# A nanobody against a DUF721 domain-containing protein

The target, a DUF721 domain-containing protein from Candidatus Amoebophilus: MYHREPTAINQLVKKLIEQSPHRHKLEEASIIDAWYRIMPTIVKRRTEQIYVRQNKVFVKLNSAPLRQELQNTKHQILKMLQPYVIDYTIVDILFTV

The starting nanobody: EVQLVESGGGLVQTGGSLRLSCTASGSISSFHLMGWYRQVPGTQYELVAGIISPDDIDYEDSVKGRFTISRDNAKNTLYLQMNSLKPEDTGMYYCAGFNLWTMRSSWGQGTQVTVSS

Backbone model:
Amino acid sequence: MYHREPTAINQLVKKLIEQSPHRHKLEEASIIDAWYRIMPTIVKRRTEQIYVRQNKVFVKLNSAPLRQELQNTKHQILKMLQPYVIDYTIVDILFTV
Amino acid sequence: EVQLVESGGGLVQTGGSLRLSCTASGSISSFHLMGWYRQVPGTQYELVAGIISPDDIDYEDSVKGRFTISRDNAKNTLYLQMNSLKPEDTGMYYCAGFNLWTMRSSWGQGTQVTVSS
């Protein structure tokens, strides 16, 4: 008894979902929301841009001293951001001015 | 656990000045960011002034040019010099510090500032 067609359709649908940019956009949005939820007002006001690319978070700041402090603590920041995503590993966070 | 205690609030007439102090029970060097916040009861907390470094300070637009935040690590104290006070500056003023290593904040109990017409 071959149910190959139903199985093949299920495999195709799963593959399309796994390759969908919408899945990644939901997780990326959660990371950005987490940044604004966990950071103090001073950091939020200095955040010019935040986006996610290839499992990395990019944060542009308009304060060089703040960038330096955040860079020095980036591993703790990564640890605090990770629980806000489900099937997504944040591999790095990069701070620029 | 570093505790913060504010002082220097009080009643002052419009155009007057006050200097707020915030003294820490431990070293304030453990805070990477510090600031003064204010609240009128029933409203949200507003950042009045935040300090990242002596040359990197953020003021609320309505206080810029009138208020000066400063941090003295040797005296373990954060200051807010408030000049040209207005009735709308009335509120409870809180000192806060943020440790980027622990991602935790510490807040004082607040000091009341009241500016009469």

The site was largely helical. On the target, P40, T41, I42, P65, L66 and L70 offered mostly nonpolar surface, R45 and R46 positive charge, and E69 negative charge. Residues are numbered sequentially along each chain, not by an antibody scheme. All structures and binding outcomes here came from computation, and none was measured.

## CDR3 and CDR2 contacts

The first mutant, M103I, was predicted to be damaging. The binder's CDR3 methionine had touched target M39 and M80, whereas isoleucine kept only M80, probably because its shorter, branched chain could not span both.

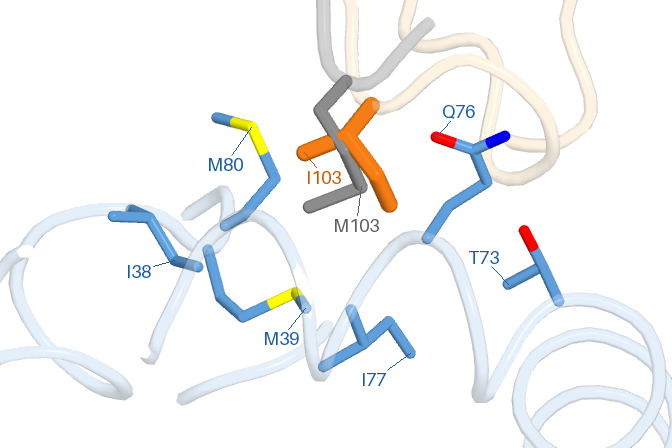
M103I near target M39 and M80, with the old side chain gray, the new one orange and target residues blue. These views use one predicted model apiece and draw its polar contacts as dashes; the discussion ignores those that don't recur across predictions.

With G50Y/D56Y in CDR2, the modelled interface deteriorated sharply, and no reliable pose emerged. Binder G50 had grazed target I42, while D56 had made a salt bridge to target R46, hydrogen-bonded to S63 and touched P65. Crowding or lost charge pairing could have been responsible.

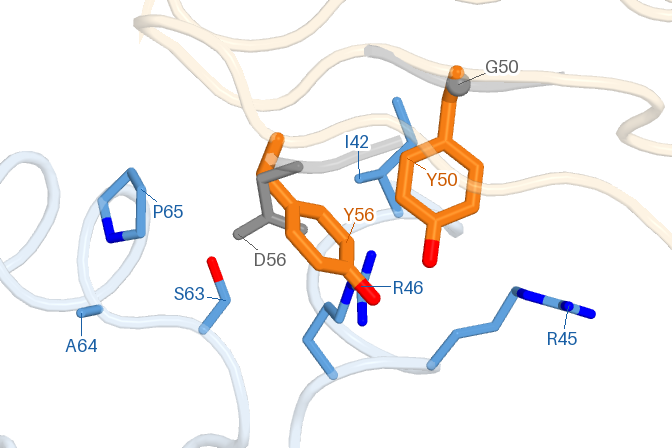
G50Y/D56Y laid onto the earlier pose, near target I42, R46, S63 and P65.

F98W underperformed in silico. Both CDR3 rings rested against target P40. Elsewhere, binder H32 gained contact with target E69 and W101 a backbone hydrogen bond to target T73, but L100 lost E69. The larger ring may have displaced its neighbours.

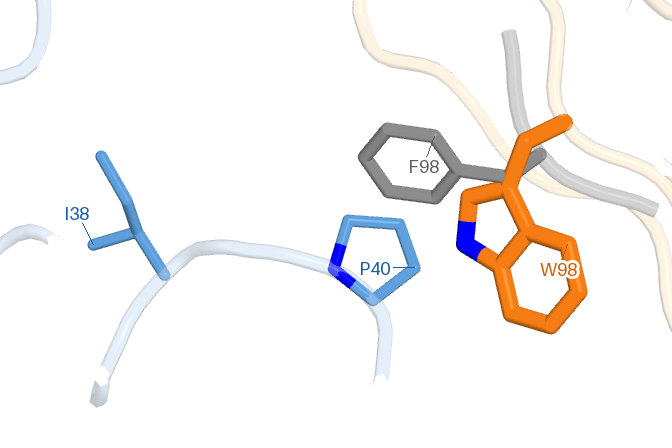
F98W beside target I38 and P40.

L100R scored far below the parent sequence. The CDR3 leucine had lain against target E69 and L70, and the mutant could not be placed with confidence. Arginine might have paired with E69, but this spot appeared to prefer a compact hydrocarbon.

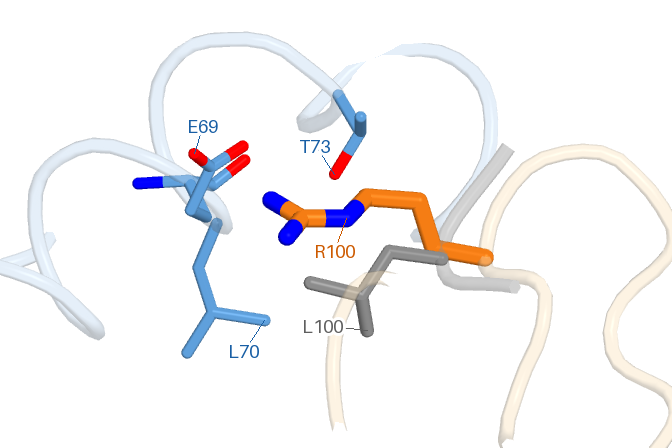
L100R laid onto the earlier pose, near target E69, L70 and T73.

## Around target R45, R46 and T73

Y59N/W101Q was predicted to boost binding and became the parent sequence. In CDR2, Y59 had only brushed target R45, and asparagine made no lasting contact. In CDR3, W101 had skimmed target T73 and Q76, while glutamine settled against T73. Binder L33 also gained target L66, and I52 gained target R46. Shedding marginal aromatic bulk may have allowed closer seating, though neither mutation could be credited alone.

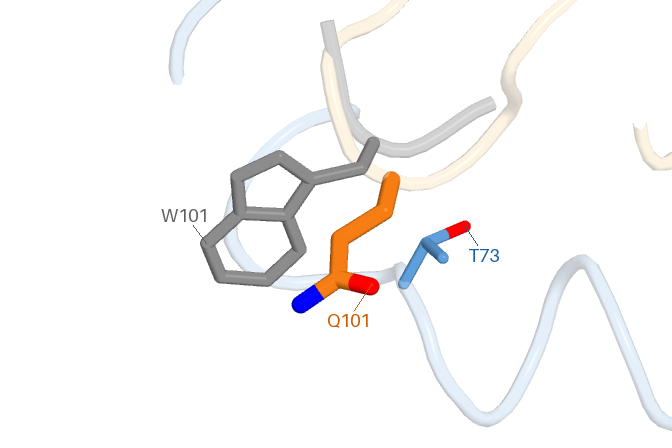
W101Q beside target T73.

I57T outperformed that sequence in silico and was carried forward too. This CDR2 position hydrogen-bonded to target R46 through its backbone both before and after, so the contacts did not explain the gain. A smaller, polar side chain may have suited the charged surroundings.

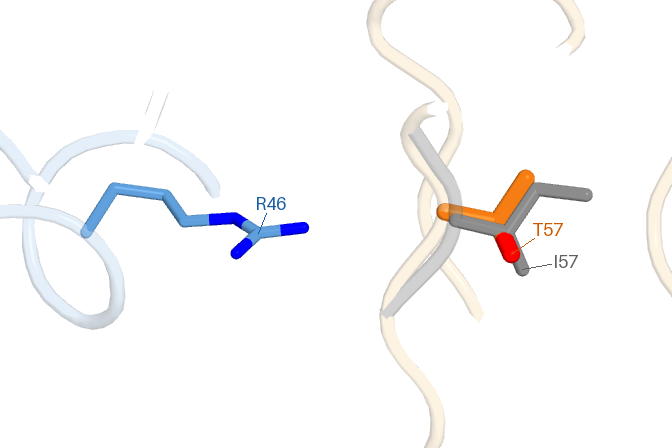
I57T beside target R46.

## Around target I42 and L66

I52F was predicted to be severely damaging. The CDR2 isoleucine had nestled among target I42, R46, P65 and L66, and phenylalanine left no credible pose. A rigid ring was probably too large for that space.

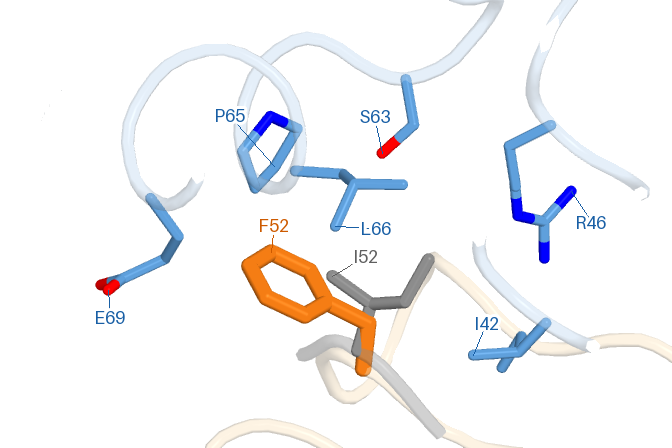
I52F among target I42, R46, P65 and L66.

L33A in CDR1 also scored far below the parent sequence. Leucine had pressed against target L66, and with alanine the binding position became uncertain. A methyl group presumably could not reach far enough to cover the hydrophobic surface.

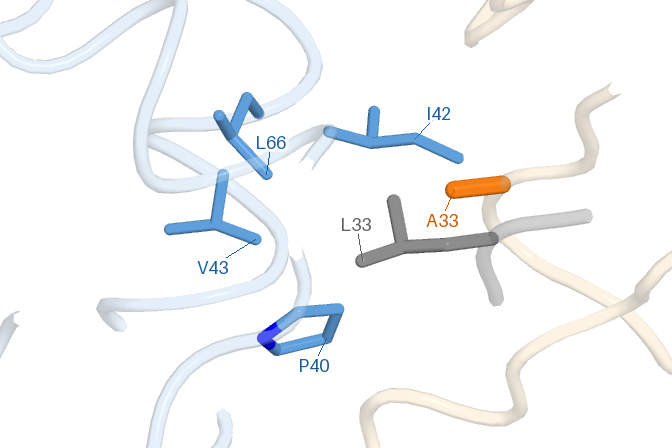
L33A near target P40, I42, V43 and L66.

## CDR1 and CDR3 together

The modelled interface deteriorated greatly with M34V/Q101T. Binder position 34 stayed in marginal contact with target I42. At 101, threonine only skimmed target T73 and Q76, where glutamine had lain firmly against T73, and binder L33 lost target L66. Shorter reach at 101 or altered support for CDR1 could have loosened the fit.

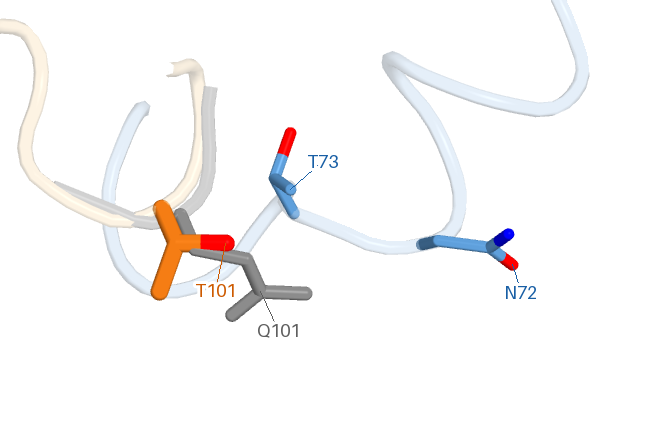
Q101T near target N72 and T73.

G35M/M103H underperformed badly in silico, yielding no dependable pose. Binder G35 had grazed target I42, and M103 by then lay against target M39, Q76, I77 and M80. Added bulk at 35 may have crowded the interface, or histidine may have fitted poorly where flexible methionine had been.

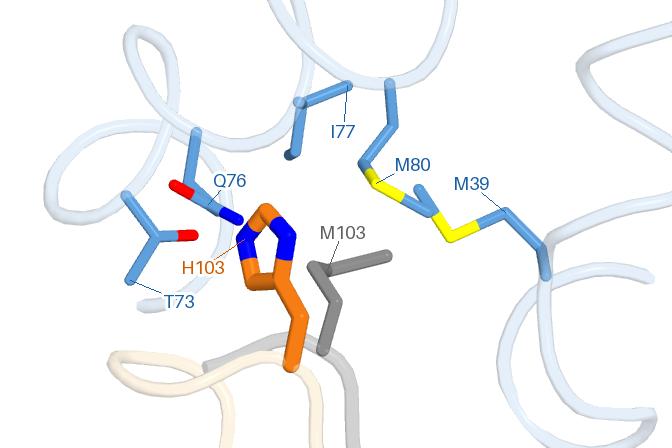
M103H laid onto the earlier pose, near target M39, Q76, I77 and M80.

## The CDR2 aspartates and L100

D56Y/L100K was predicted to diminish binding drastically, and its placement was unresolved. It replaced the aspartate bonded to target R46 and S63 and put a charge where leucine had covered target E69, L70 and T73. Both positions had featured in earlier losses, but their shares here could not be separated.

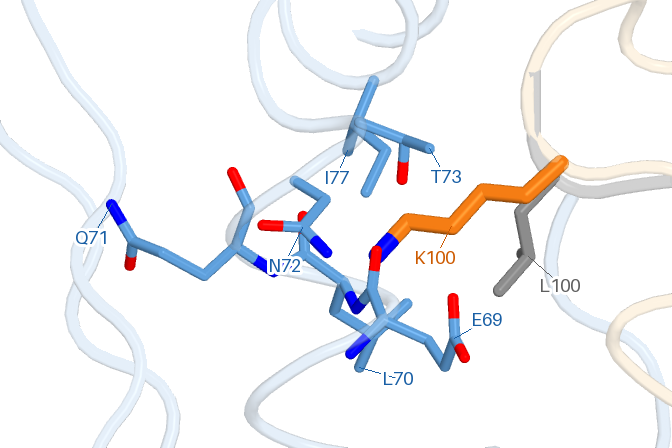
L100K laid onto the earlier pose, near target E69, L70 and T73.

D56E/D58G likewise scored far lower, with no trustworthy pose. The binder's aspartates had formed salt bridges to target R46 and R45, respectively. Glutamate kept the charge but lengthened its reach, while glycine removed charge and added backbone flexibility. Either could have upset the pairing.

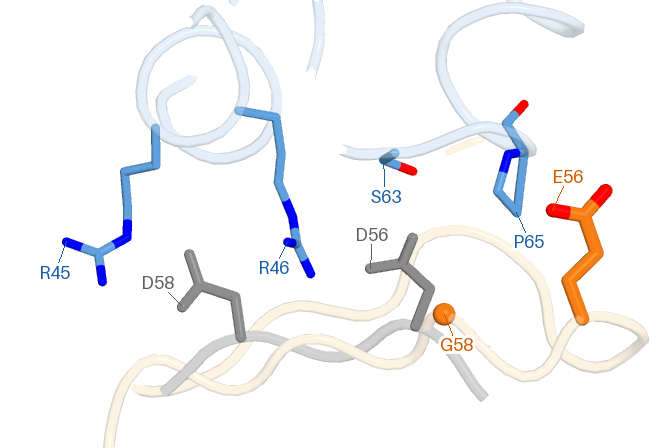
D56E/D58G laid onto the earlier pose, near target R45, R46, S63 and P65.

L100I was predicted to be damaging. Isoleucine retained leucine's contacts with target E69, L70 and T73, but binder S53 lost target P65. Branching nearer the backbone may have shifted the binder, suggesting that shape mattered alongside hydrophobicity.

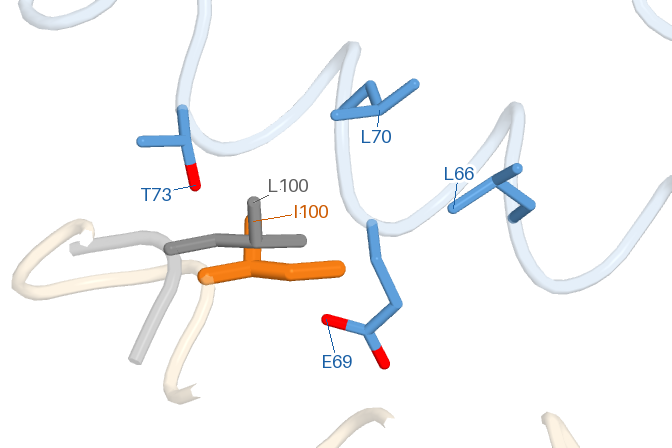
L100I near target L66, E69, L70 and T73.

## Along CDR2 and CDR1

N59S was predicted to be tolerated, with no clear gain, and was not kept. Binder N59 had by now acquired a backbone hydrogen bond to target R45, which serine preserved, as might be expected of a main-chain contact. Binder K64 also came near R45, a potentially repulsive pairing.

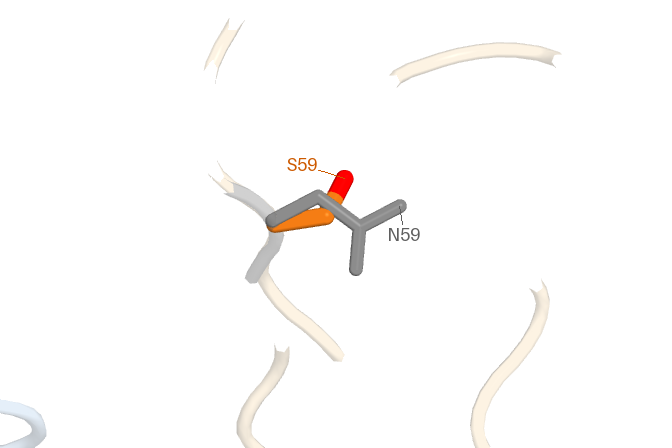
N59S, with no target residue close enough to be drawn.

I51Y/D56S scored about level with the parent sequence, which was retained. Binder position 51 went from no stable contact to brushing target I42, while serine at 56 touched target P65 instead of bonding to R46 and S63. Binder I52 and T57 also lost R46, and S53 lost P65. Meanwhile, framework Y37 met target T41, and L47 gained contact and a backbone hydrogen bond with target R45. These gains may have compensated, so D56 appeared replaceable in this setting.

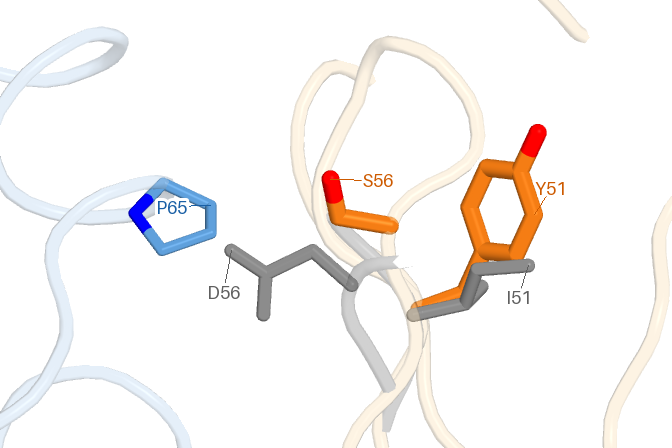
I51Y/D56S near target P65, with the old binder laid onto the new pose.

With H32N, the modelled interface improved, and the mutation was kept. The CDR1 histidine had only grazed target E69, whereas asparagine hydrogen-bonded to it. Its compact amide probably placed a donor better for the carboxylate.

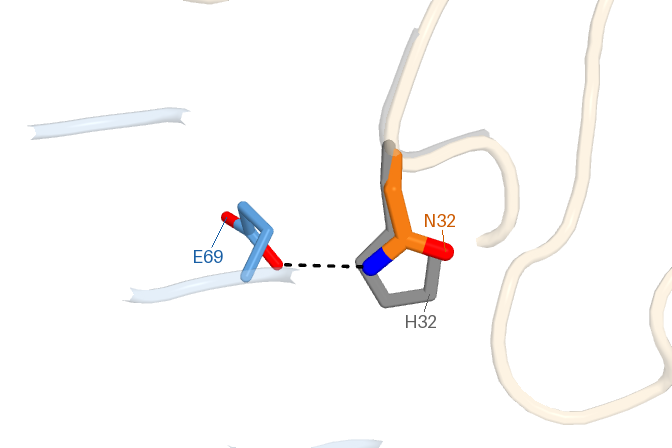
H32N beside target E69.

## What this target wants

The best design combined H32N/I57T/Y59N/W101Q and scored far above the starting nanobody, with a confidently predicted interface: EVQLVESGGGLVQTGGSLRLSCTASGSISSFNLMGWYRQVPGTQYELVAGIISPDDTDNEDSVKGRFTISRDNAKNTLYLQMNSLKPEDTGMYYCAGFNLQTMRSSWGQGTQVTVSS

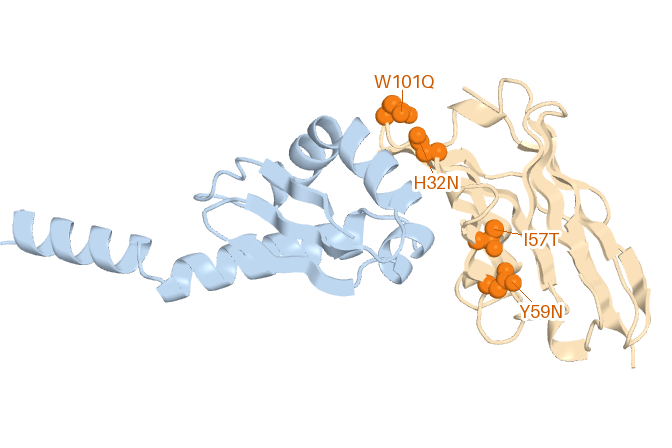
The final complex, with the target pale blue, the binder pale orange and side chains that differ from the start as orange spheres.

The predictions favored closely fitted hydrophobic side chains on the binder: L33 against target L66, I52 among I42, R46, P65 and L66, F98 on P40, L100 across E69, L70 and T73, and M103 along M39, Q76, I77 and M80. Framework L47, never varied, covered target T41 and I42.

Around these, the models favored modest polar residues, with binder N32 hydrogen-bonding to target E69, Q101 against T73, and T57 and N59 engaging R46 and R45 through the backbone. Acidic side chains complemented those arginines: binder D56 paired with R46, and D58 and framework E60 with R45.

The predictions argued against larger rings at binder positions 52 and 98, truncation at 33, positive charge at 100, and isoleucine at 100 or 103. Bulk replacing G35 or G50, tyrosine at 56 and removal of D58 also warranted caution, although these appeared only in double mutants.